Designing a minibinder against a Clostridium ribonucleotide reductase-activating protein

How can a small helical protein grip a surface made of loops? This site on the anaerobic ribonucleoside-triphosphate reductase-activating protein from Clostridium mixes greasy side chains, exposed backbone groups and a positively charged lysine, and a binder has to accommodate all three.

Target sequence: MGRKIKLIDTIRLIGYNPCSLNEGVGLREVCYIAECTHKCPGCQNEKYWYEEGDLYKIDEVVDKLTKNPITDITISGGDGLTVQYENTLELLKRLKEKCNKNIWLYTGYTWEQLFSLNKAEVLKYIDVIVDGRFEISERDVTLKFRGSSSQRIIDVKESLRENNVKEFKL

Starting binder, 70 residues: QSFEDQLREFRRLSRRQKIFVLEQLYEEGDFGPDSRVGRFLRHYGGGNFDRLTDRQLDQAFAYILYALRQ

Predicted starting complex, target first:
Amino acid sequence: MGRKIKLIDTIRLIGYNPCSLNEGVGLREVCYIAECTHKCPGCQNEKYWYEEGDLYKIDEVVDKLTKNPITDITISGGDGLTVQYENTLELLKRLKEKCNKNIWLYTGYTWEQLFSLNKAEVLKYIDVIVDGRFEISERDVTLKFRGSSSQRIIDVKESLRENNVKEFKL
Amino acid sequence: QSFEDQLREFRRLSRRQKIFVLEQLYEEGDFGPDSRVGRFLRHYGGGNFDRLTDRQLDQAFAYILYALRQ
């Protein structure tokens, strides 16, 4: 098979927050990945479903997210594991090569779906994943770092070690 | 997230992180010198968050949160 290796060098983003206290524990810089295929009813990020965002070189995004030594990183958006999975994976790889920052990722997929869809490789490069679709029937404004009780905050390394979903302790 | 949850997360930050957050929010929020946080900063910090105590940094954050919930 003579297929050439495709170089992934860009990613589309719809936003960036240099200073968040509500998208993961601690002070976070948040990168919002464009597009989402989940289209959850009542989603607070409905705007991001269809917005293509702007095109950036991954190395520029890495430089931006690693420049400030007092922040950690959250990957959110639409859903970086849907349309732009390979680009998000490459971003995460380069982030881990450049820094030791704590990384959170939000997705509408469940932990179990990541394995069945062959998307579990990203788990090597993140510390916490907030998984699951927003479900308006389970909406709870008192929850920390998630909008509905249908979502889980998962300790990735502990869950991989034990081969079982382990909740991240807040 | 409740108001108390946001305060709790802020209080866990280091002094350097607290100052960074306040500078970002103060600039982004376009607070005037006569705002509650503006007067507080001027009175206790001479216009500089770096001159506030940790307790005063926490109080400045609370003023900003109150203003943003308007």
């Amino acid at each position: 098979m003579g297929r050439k290796i495709k170089l992934i060098d860009t990613i589309r983003l719809i936003g960036y927050n240099p200073c968040s206290l509500n998208e993961g524990v601690g002070l976070r810089e948040v990168c919002y990945i464009a597009e989402c295929t989940h289209k959850c009813p009542g989603c607070q990020n409905e705007k991001y479903w269809y917005e293509e965002g702007d095109l950036y070189k991954i190395d520029e995004v890495v430089d931006k997210l690693t420049k400030n030594p007092i922040t950690d990183i959250t990957i959110s958006g639409g859903d970086g594991l849907t349309v732009q999975y390979e680009n998000t994976l490459e971003l995460l790889k380069r982030l881990k090569e450049k820094c030791n920052k704590n990384i959170w990722l939000y997705t509408g997929y469940t932990w179990e779906q990541l394995f069945s869809l062959n998307k579990a490789e990203v788990l090597k490069y993140i510390d916490v994943i907030v998984d699951g679709r927003f479900e308006i029937s389970e909406r709870d404004v008192t929850l920390k770092f998630r909008g509905s009780s249908s979502q889980r905050i998962i300790d990735v390394k502990e869950s991989l070690r034990e081969n079982n979903v382990k909740e991240f302790k807040l | 997230q409740s108001f108390e949850d946001q305060l709790r997360e802020f209080r866990r930050l280091s002094r350097r992180q607290k100052i960074f957050v306040l500078e970002q929010l103060y600039e982004e929020g376009d607070f005037g010198p006569d705002s509650r946080v503006g007067r507080f900063l001027r009175h206790y910090g001479g216009g500089n968050f770096d001159r506030l105590t940790d307790r005063q940094l926490d109080q400045a954050f609370a003023y900003i949160l109150y203003a943003l919930r308007q």

The binder's N-terminus and helix 1 lie along the target loop from Val141 to Phe145, which contains that lysine, Lys144. Helix 2 covers target Cys19, Leu27 and Ile70, while binder Phe10, Leu13 and Phe61 gather around target Leu21. All structures and binding outcomes here are computational estimates, and none has been measured. Each mutant is made from, and compared with, the running best, which at first is the starting binder.

Mutant 1. What does Arg16Met/Phe20Thr, in helix 2, do to the design? Result: it is predicted to bind far worse and is dropped. Binder Arg16 rests against target Ile70, and binder Phe20 spans target Cys19, Leu27 and Ile70. The mutant cannot be placed reliably, so its contacts are unknown. Losing a large ring from a hydrophobic patch is a plausible cause, but the two substitutions are not separated.

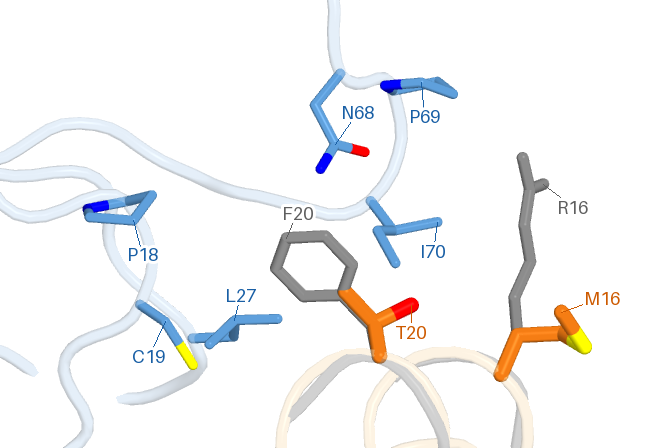
Phe20Thr and Arg16Met overlaid on the earlier pose near target Cys19, Leu27 and Ile70, with old side chains gray, new ones orange and target residues blue. In every panel, a dashed line is a polar contact in that particular model; the discussion ignores those that don't recur across predictions.

Mutant 2. How does Glu9Gly/Val21Ala, in helices 1 and 2, fare? Result: it is predicted to be tolerated, without gain, and the starting binder stays. Gly9 gives up the glutamate's salt bridge to target Lys144 and its contact with Phe145, while Ala21 only grazes target Cys19 and Leu27, where valine sat. Binder Gln1 gains a hydrogen bond to target Asn22, which may compensate. Neither original side chain seems essential here.

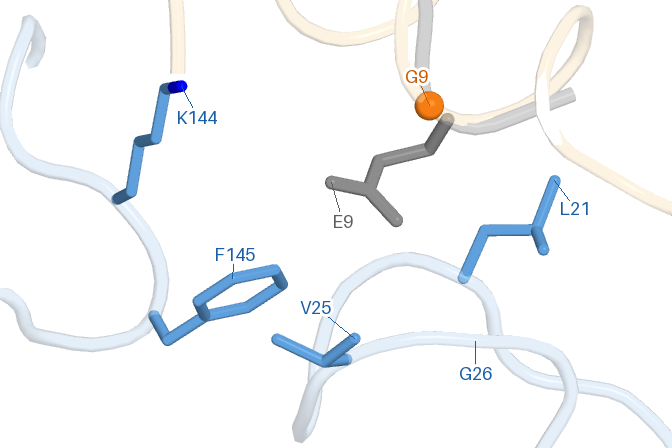
Glu9Gly beside target Leu21, Lys144 and Phe145.

Mutant 3. What follows from Phe10Val/Phe20Lys, in the same two helices? Result: the modelled interface deteriorates sharply, and the pair is discarded. The original rings cover target Leu21 and the Cys19, Leu27 and Ile70 patch, respectively, and the mutant has no dependable placement. Valine offers less surface and lysine's charge is costly to bury, so either could be responsible.

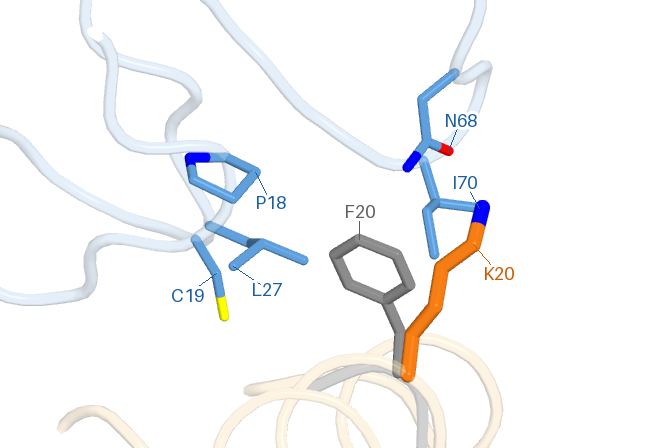
Phe20Lys superimposed on the earlier pose, with target Cys19, Leu27 and Ile70.

Mutant 4. What happens with Gln1Met/Ser2Thr at the N-terminus? Result: the mutant is predicted to bind better and becomes the running best. Met1 keeps the backbone hydrogen bond to target Val141 and the contact with Lys144, adding a backbone bond to Leu143 and contact with Phe145. Thr2 meets target Thr142, whereas serine had no lasting partner. The extra nonpolar surface may seat the terminus along this loop, though the credit belongs to the pair.

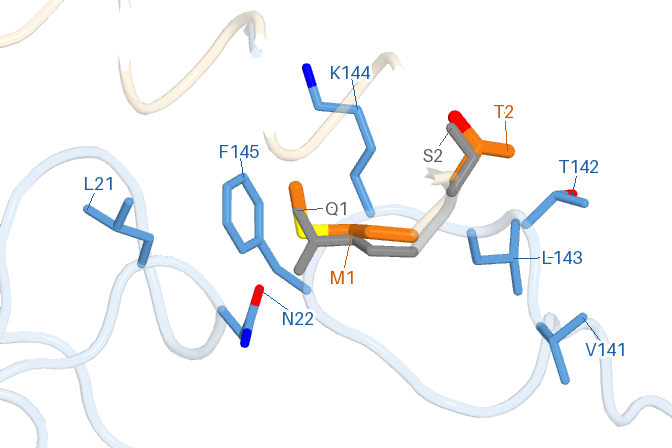
Gln1Met and Ser2Thr alongside target Val141 through Phe145.

Mutant 5. Where does Gln6Leu/Phe20Tyr, in helices 1 and 2, leave the design? Result: the modelled interface improves, and both substitutions are carried forward. Binder position 6 trades a hydrogen bond to target Asn22 for hydrophobic contact with Leu21, and binder Met1 now touches Asn22. Tyr20 still covers target Cys19, Leu27 and Ile70, and adds a hydrogen bond to the Pro18 backbone. Tyrosine can serve both a greasy patch and its polar edge, but either substitution could supply the gain.

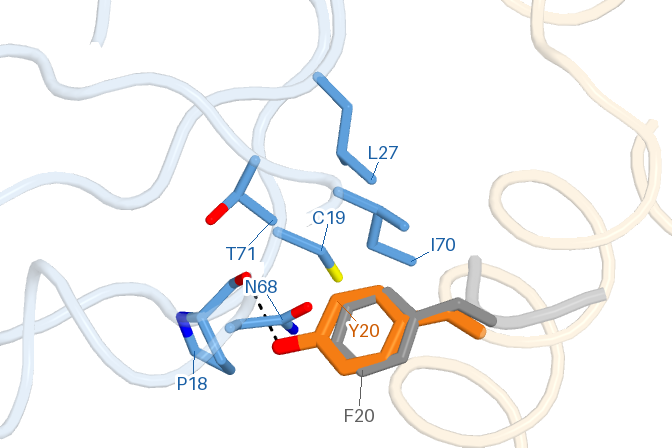
Phe20Tyr among target Pro18, Cys19, Leu27 and Ile70.

Mutant 6. What is the effect of Asp5Ser/Glu9Asp in helix 1? Result: it is expected to hurt badly and is not kept. Binder Asp5 and Glu9 lie against target Lys144 and Phe145, respectively. The mutant docks differently, with Ser5 making no persistent contact and Asp9 just brushing target Ile70. Shortening both may loosen the hold on the Lys144 loop, although glycine was tolerated at position 9, so lost length there is not a sufficient explanation.

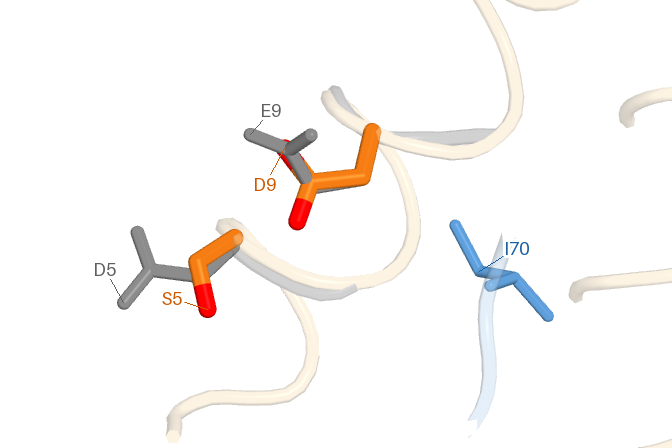
Glu9Asp and Asp5Ser with target Ile70, the old binder overlaid on the new pose.

Mutant 7. How does Asp5Gln/Asp30Asn, in helix 1 and a loop, compare? Result: predicted binding is about unchanged, and the running best stands. Gln5 exchanges contact with target Lys144 for a hydrogen bond to the Thr142 backbone, while binder Met1 loses its backbone bond to target Leu143. These changes may cancel. Position 30 has no stable target contact in either form.

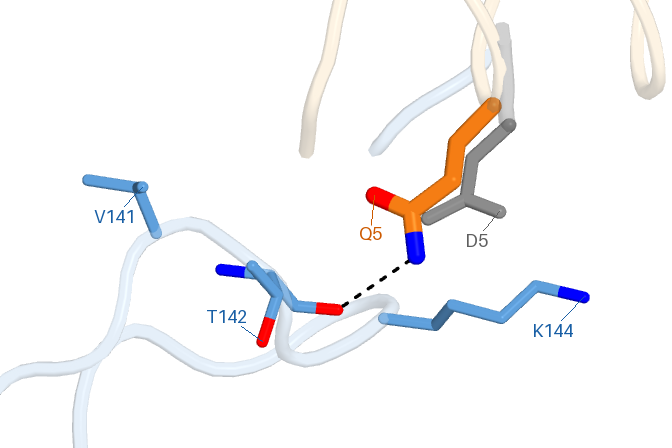
Asp5Gln near target Val141, Thr142 and Lys144.

Mutant 8. What comes of Glu9Met/Val21Ile, in helices 1 and 2? Result: it is predicted to be highly damaging and is set aside. The binder shifts, so position 9 moves from target Phe145 to Ile70, and position 21 from target Leu27 to Asn68 and Pro69. Both positions accepted smaller residues in mutant 2. Added hydrophobic bulk may crowd the original arrangement or favor another one.

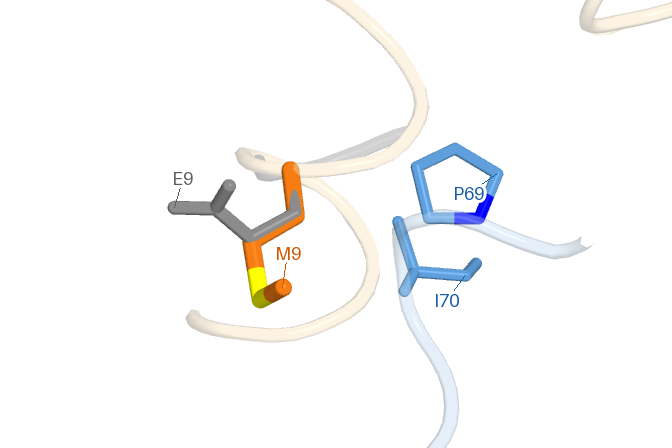
Glu9Met near target Pro69 and Ile70, with the old binder superimposed on the new pose.

Mutant 9. What about Met1Gln/Asp5Ser/Tyr20Lys, spanning the N-terminus and the first two helices? Result: in the prediction it scores far below the running best, which stays. In an altered docking, position 1 leaves the target's Val141 to Phe145 loop for Gly26. Ser5 and Lys20 find no regular partners, giving up target Lys144 and the patch around Leu27. Lysine at position 20 again accompanies a large loss, though not in isolation.

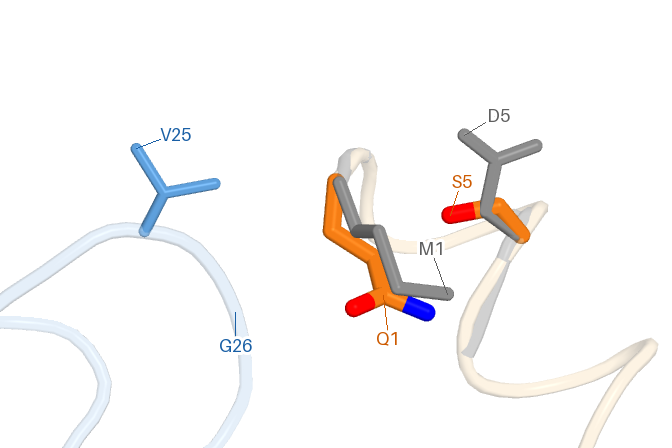
Met1Gln and Asp5Ser with target Val25 and Gly26, the old binder placed on the new pose.

Mutant 10. How does the design respond to Met1Trp/Leu6Val/Tyr20Gln, in those same segments? Result: it is predicted to bind much worse, and nothing is retained. The binder relocates: Trp1 lies on target Val25 and Gly26, and position 6 moves from target Leu21 to Leu27. Gln20 hydrogen bonds to the target's Lys67 backbone in place of Pro18. A polar link probably cannot replace the ring's hydrophobic coverage, but the other substitutions may also contribute.

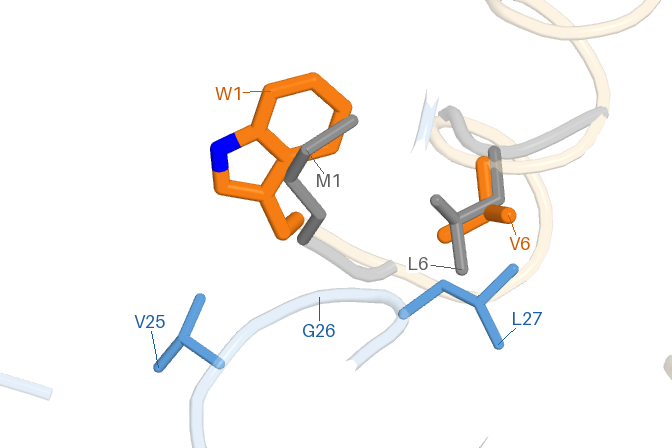
Met1Trp and Leu6Val beside target Val25, Gly26 and Leu27, with the old binder overlaid on the new pose.

Mutant 11. What does Leu41Val/Asn48Asp, in helix 3 and a loop, bring? Result: the modelled interface holds level, and the pair is not adopted. Neither position has a sustained target contact before or after, which probably explains why a smaller side chain and a new charge make little difference.

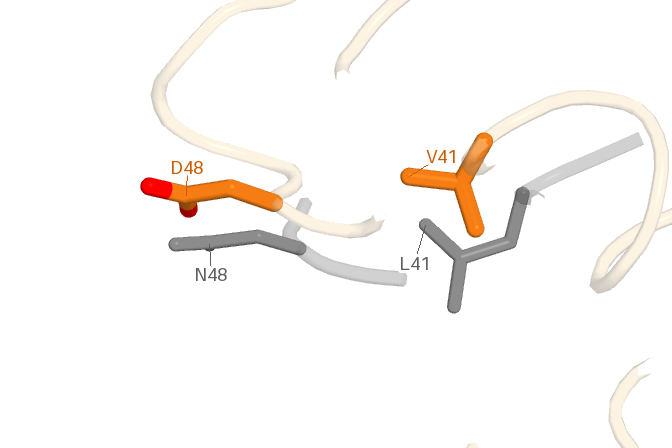
Leu41Val and Asn48Asp, with no target residue close enough to draw.

Mutant 12. And Tyr26Phe/Asp58Glu, in helices 2 and 4? Result: it is predicted to be tolerated but brings no advantage, so the running best remains. One substitution preserves a ring and the other a negative charge, and neither the old nor the new residues engage the target consistently.

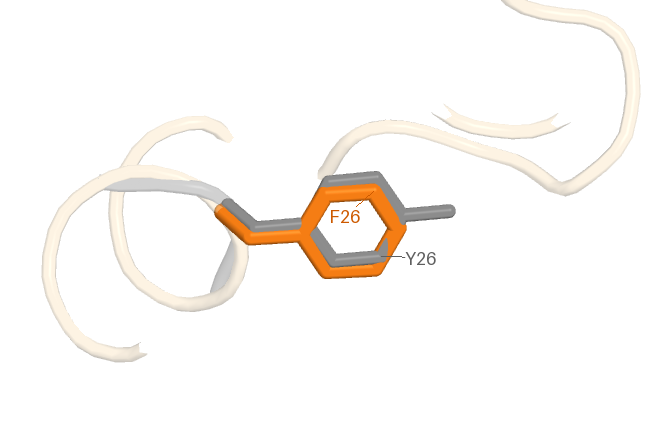
Tyr26Phe, with no target residue within drawing range.

Mutant 13. How does Glu9Asp/Phe61Val, in helices 1 and 4, turn out? Result: the modelled interface deteriorates severely, and the mutant is rejected. Asp9 forms a salt bridge with target Lys144 in place of the contact with Phe145, while Val61 loses the ring's contact with target Leu21. Uncovering Leu21 may cost more than the salt bridge returns. However, Asp9 also appears in the unfavorable mutant 6, so Phe61Val cannot take all the blame.

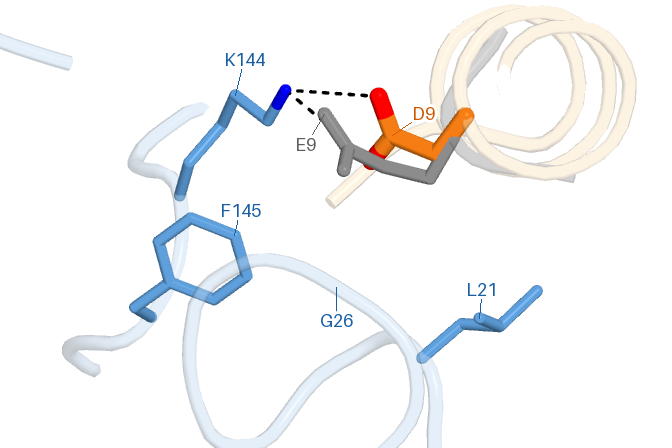
Glu9Asp with target Leu21, Lys144 and Phe145.

Mutant 14. What happens when Tyr20Lys/Leu25His/Phe61Leu alters helices 2 and 4? Result: it is expected to hurt greatly and goes no further. In the running best, Tyr20 covers the patch around target Leu27, Leu25 skims target Cys19, and Phe61 meets target Leu21. No trustworthy arrangement emerges for the mutant. Removing aromatic rings from both hydrophobic areas while adding polar groups is a likely cause.

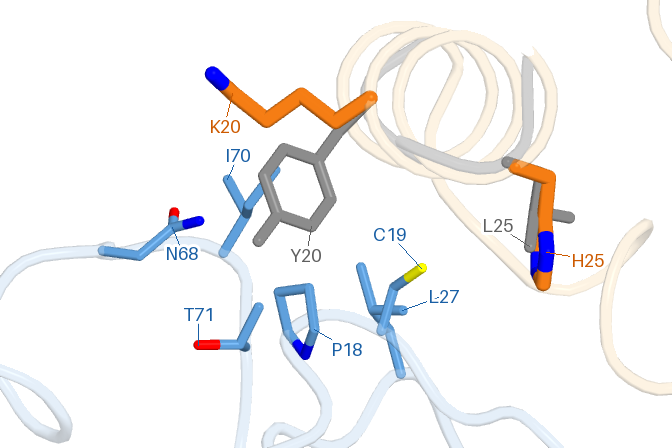
Tyr20Lys and Leu25His laid over the earlier pose, near target Pro18, Cys19, Leu27 and Ile70.

Mutant 15. What follows from Leu7Val/Arg8Glu/Gln24Thr, in helices 1 and 2? Result: it is predicted to be advantageous and becomes the running best. Position 7 has no regular target contact either way, and Thr24 touches target Cys19 as glutamine did. Glu8 removes a positive charge near target Lys144 without forming a lasting contact, and binder Leu6 now also reaches target Asn22. Reduced repulsion is plausible, but binder Arg12 now approaches Lys144, and no single substitution can be credited.

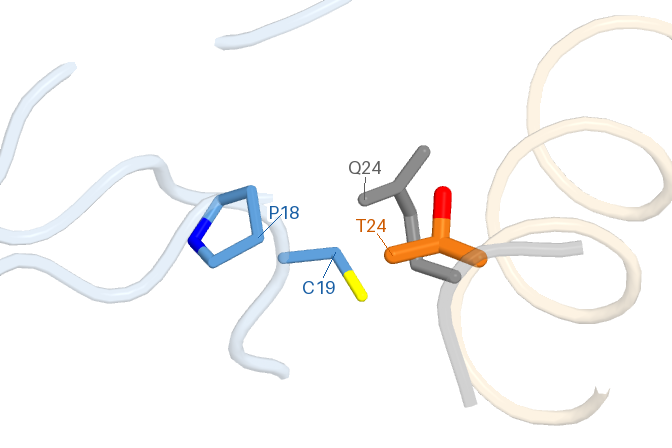
Gln24Thr next to target Pro18 and Cys19.

Mutant 16. How does Asp5Gln/Arg16Leu, also in helices 1 and 2, fare? Result: it is predicted to bind about as well, and is not carried forward. Gln5 keeps contact with target Lys144 and bonds to the Thr142 backbone, while binder Met1 loses its bond to target Leu143, repeating the exchange in mutant 7. Leu16 touches target Ile70 more lightly than arginine did, and binder Glu9 gains a salt bridge to Lys144. Gains and losses appear to balance.

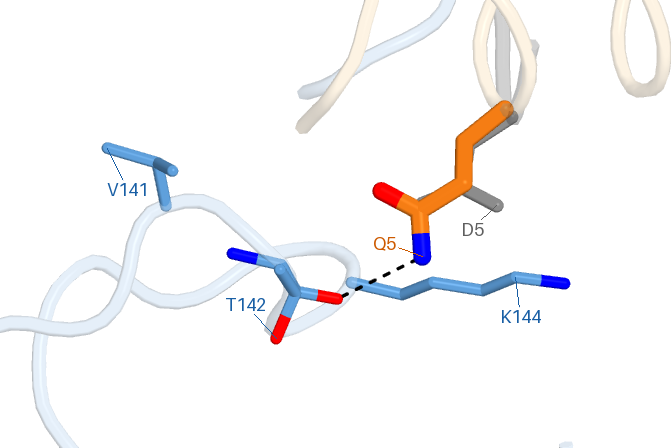
Asp5Gln beside target Val141, Thr142 and Lys144.

Mutant 17. What does Phe10Val/Phe61Leu, in helices 1 and 4, do? Result: it is predicted to bind worse, so the running best is kept. Both rings press against target Leu21, whereas Val10 hardly reaches it and Leu61 makes no stable contact. Binder Met1 and Leu6 also lose touch with target Lys144 and Asn22, respectively. Both replacements are hydrophobic, which suggests that size and shape matter around Leu21 too.

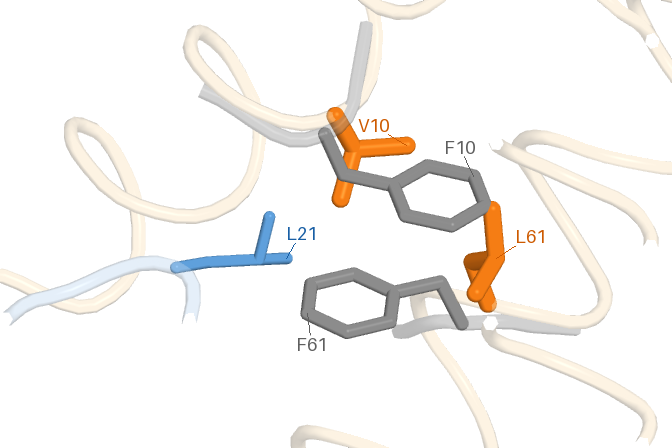
Phe10Val and Phe61Leu around target Leu21.

The best design overall is mutant 15, which carries Gln1Met/Ser2Thr/Gln6Leu/Leu7Val/Arg8Glu/Phe20Tyr/Gln24Thr. It is predicted to bind far better than the starting binder, and its interface is modelled with confidence.

Final sequence: MTFEDLVEEFRRLSRRQKIYVLETLYEEGDFGPDSRVGRFLRHYGGGNFDRLTDRQLDQAFAYILYALRQ

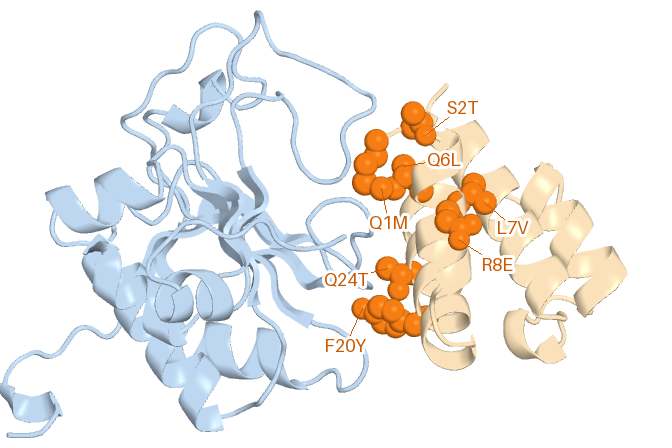
The whole final complex, with the target pale blue, the binder pale orange and side chains that differ from the start as orange spheres.

What does this target want from a binder? The predictions favor an aromatic ring at binder position 20, over target Cys19, Leu27 and Ile70, with tyrosine also reaching the Pro18 backbone. Binder Val21, Thr24 and Leu25 line that patch, and Gln17, never varied, bonds to the target's Ile70 backbone. Around target Leu21, they favor large hydrophobic side chains: binder Phe10 and Phe61, joined by Leu6 and Leu13. Along target Val141 to Phe145, they favor the binder's Met1 and Thr2 pair, which combines backbone hydrogen bonds with close side-chain contact. Removing the positive charge at binder position 8 may help, but a salt bridge to target Lys144 appears neither necessary nor sufficient.

The predictions argue against small polar, amide or charged replacements at position 20, and against shrinking the rings at positions 10 and 61. They also counsel caution with serine at position 5, aspartate at position 9 and the Glu9Met/Val21Ile pair, while the substitutions tried only away from the interface change little. Since every mutant combines substitutions, these preferences are inferences, and the best supported is to keep both hydrophobic areas of the target covered by aromatic side chains.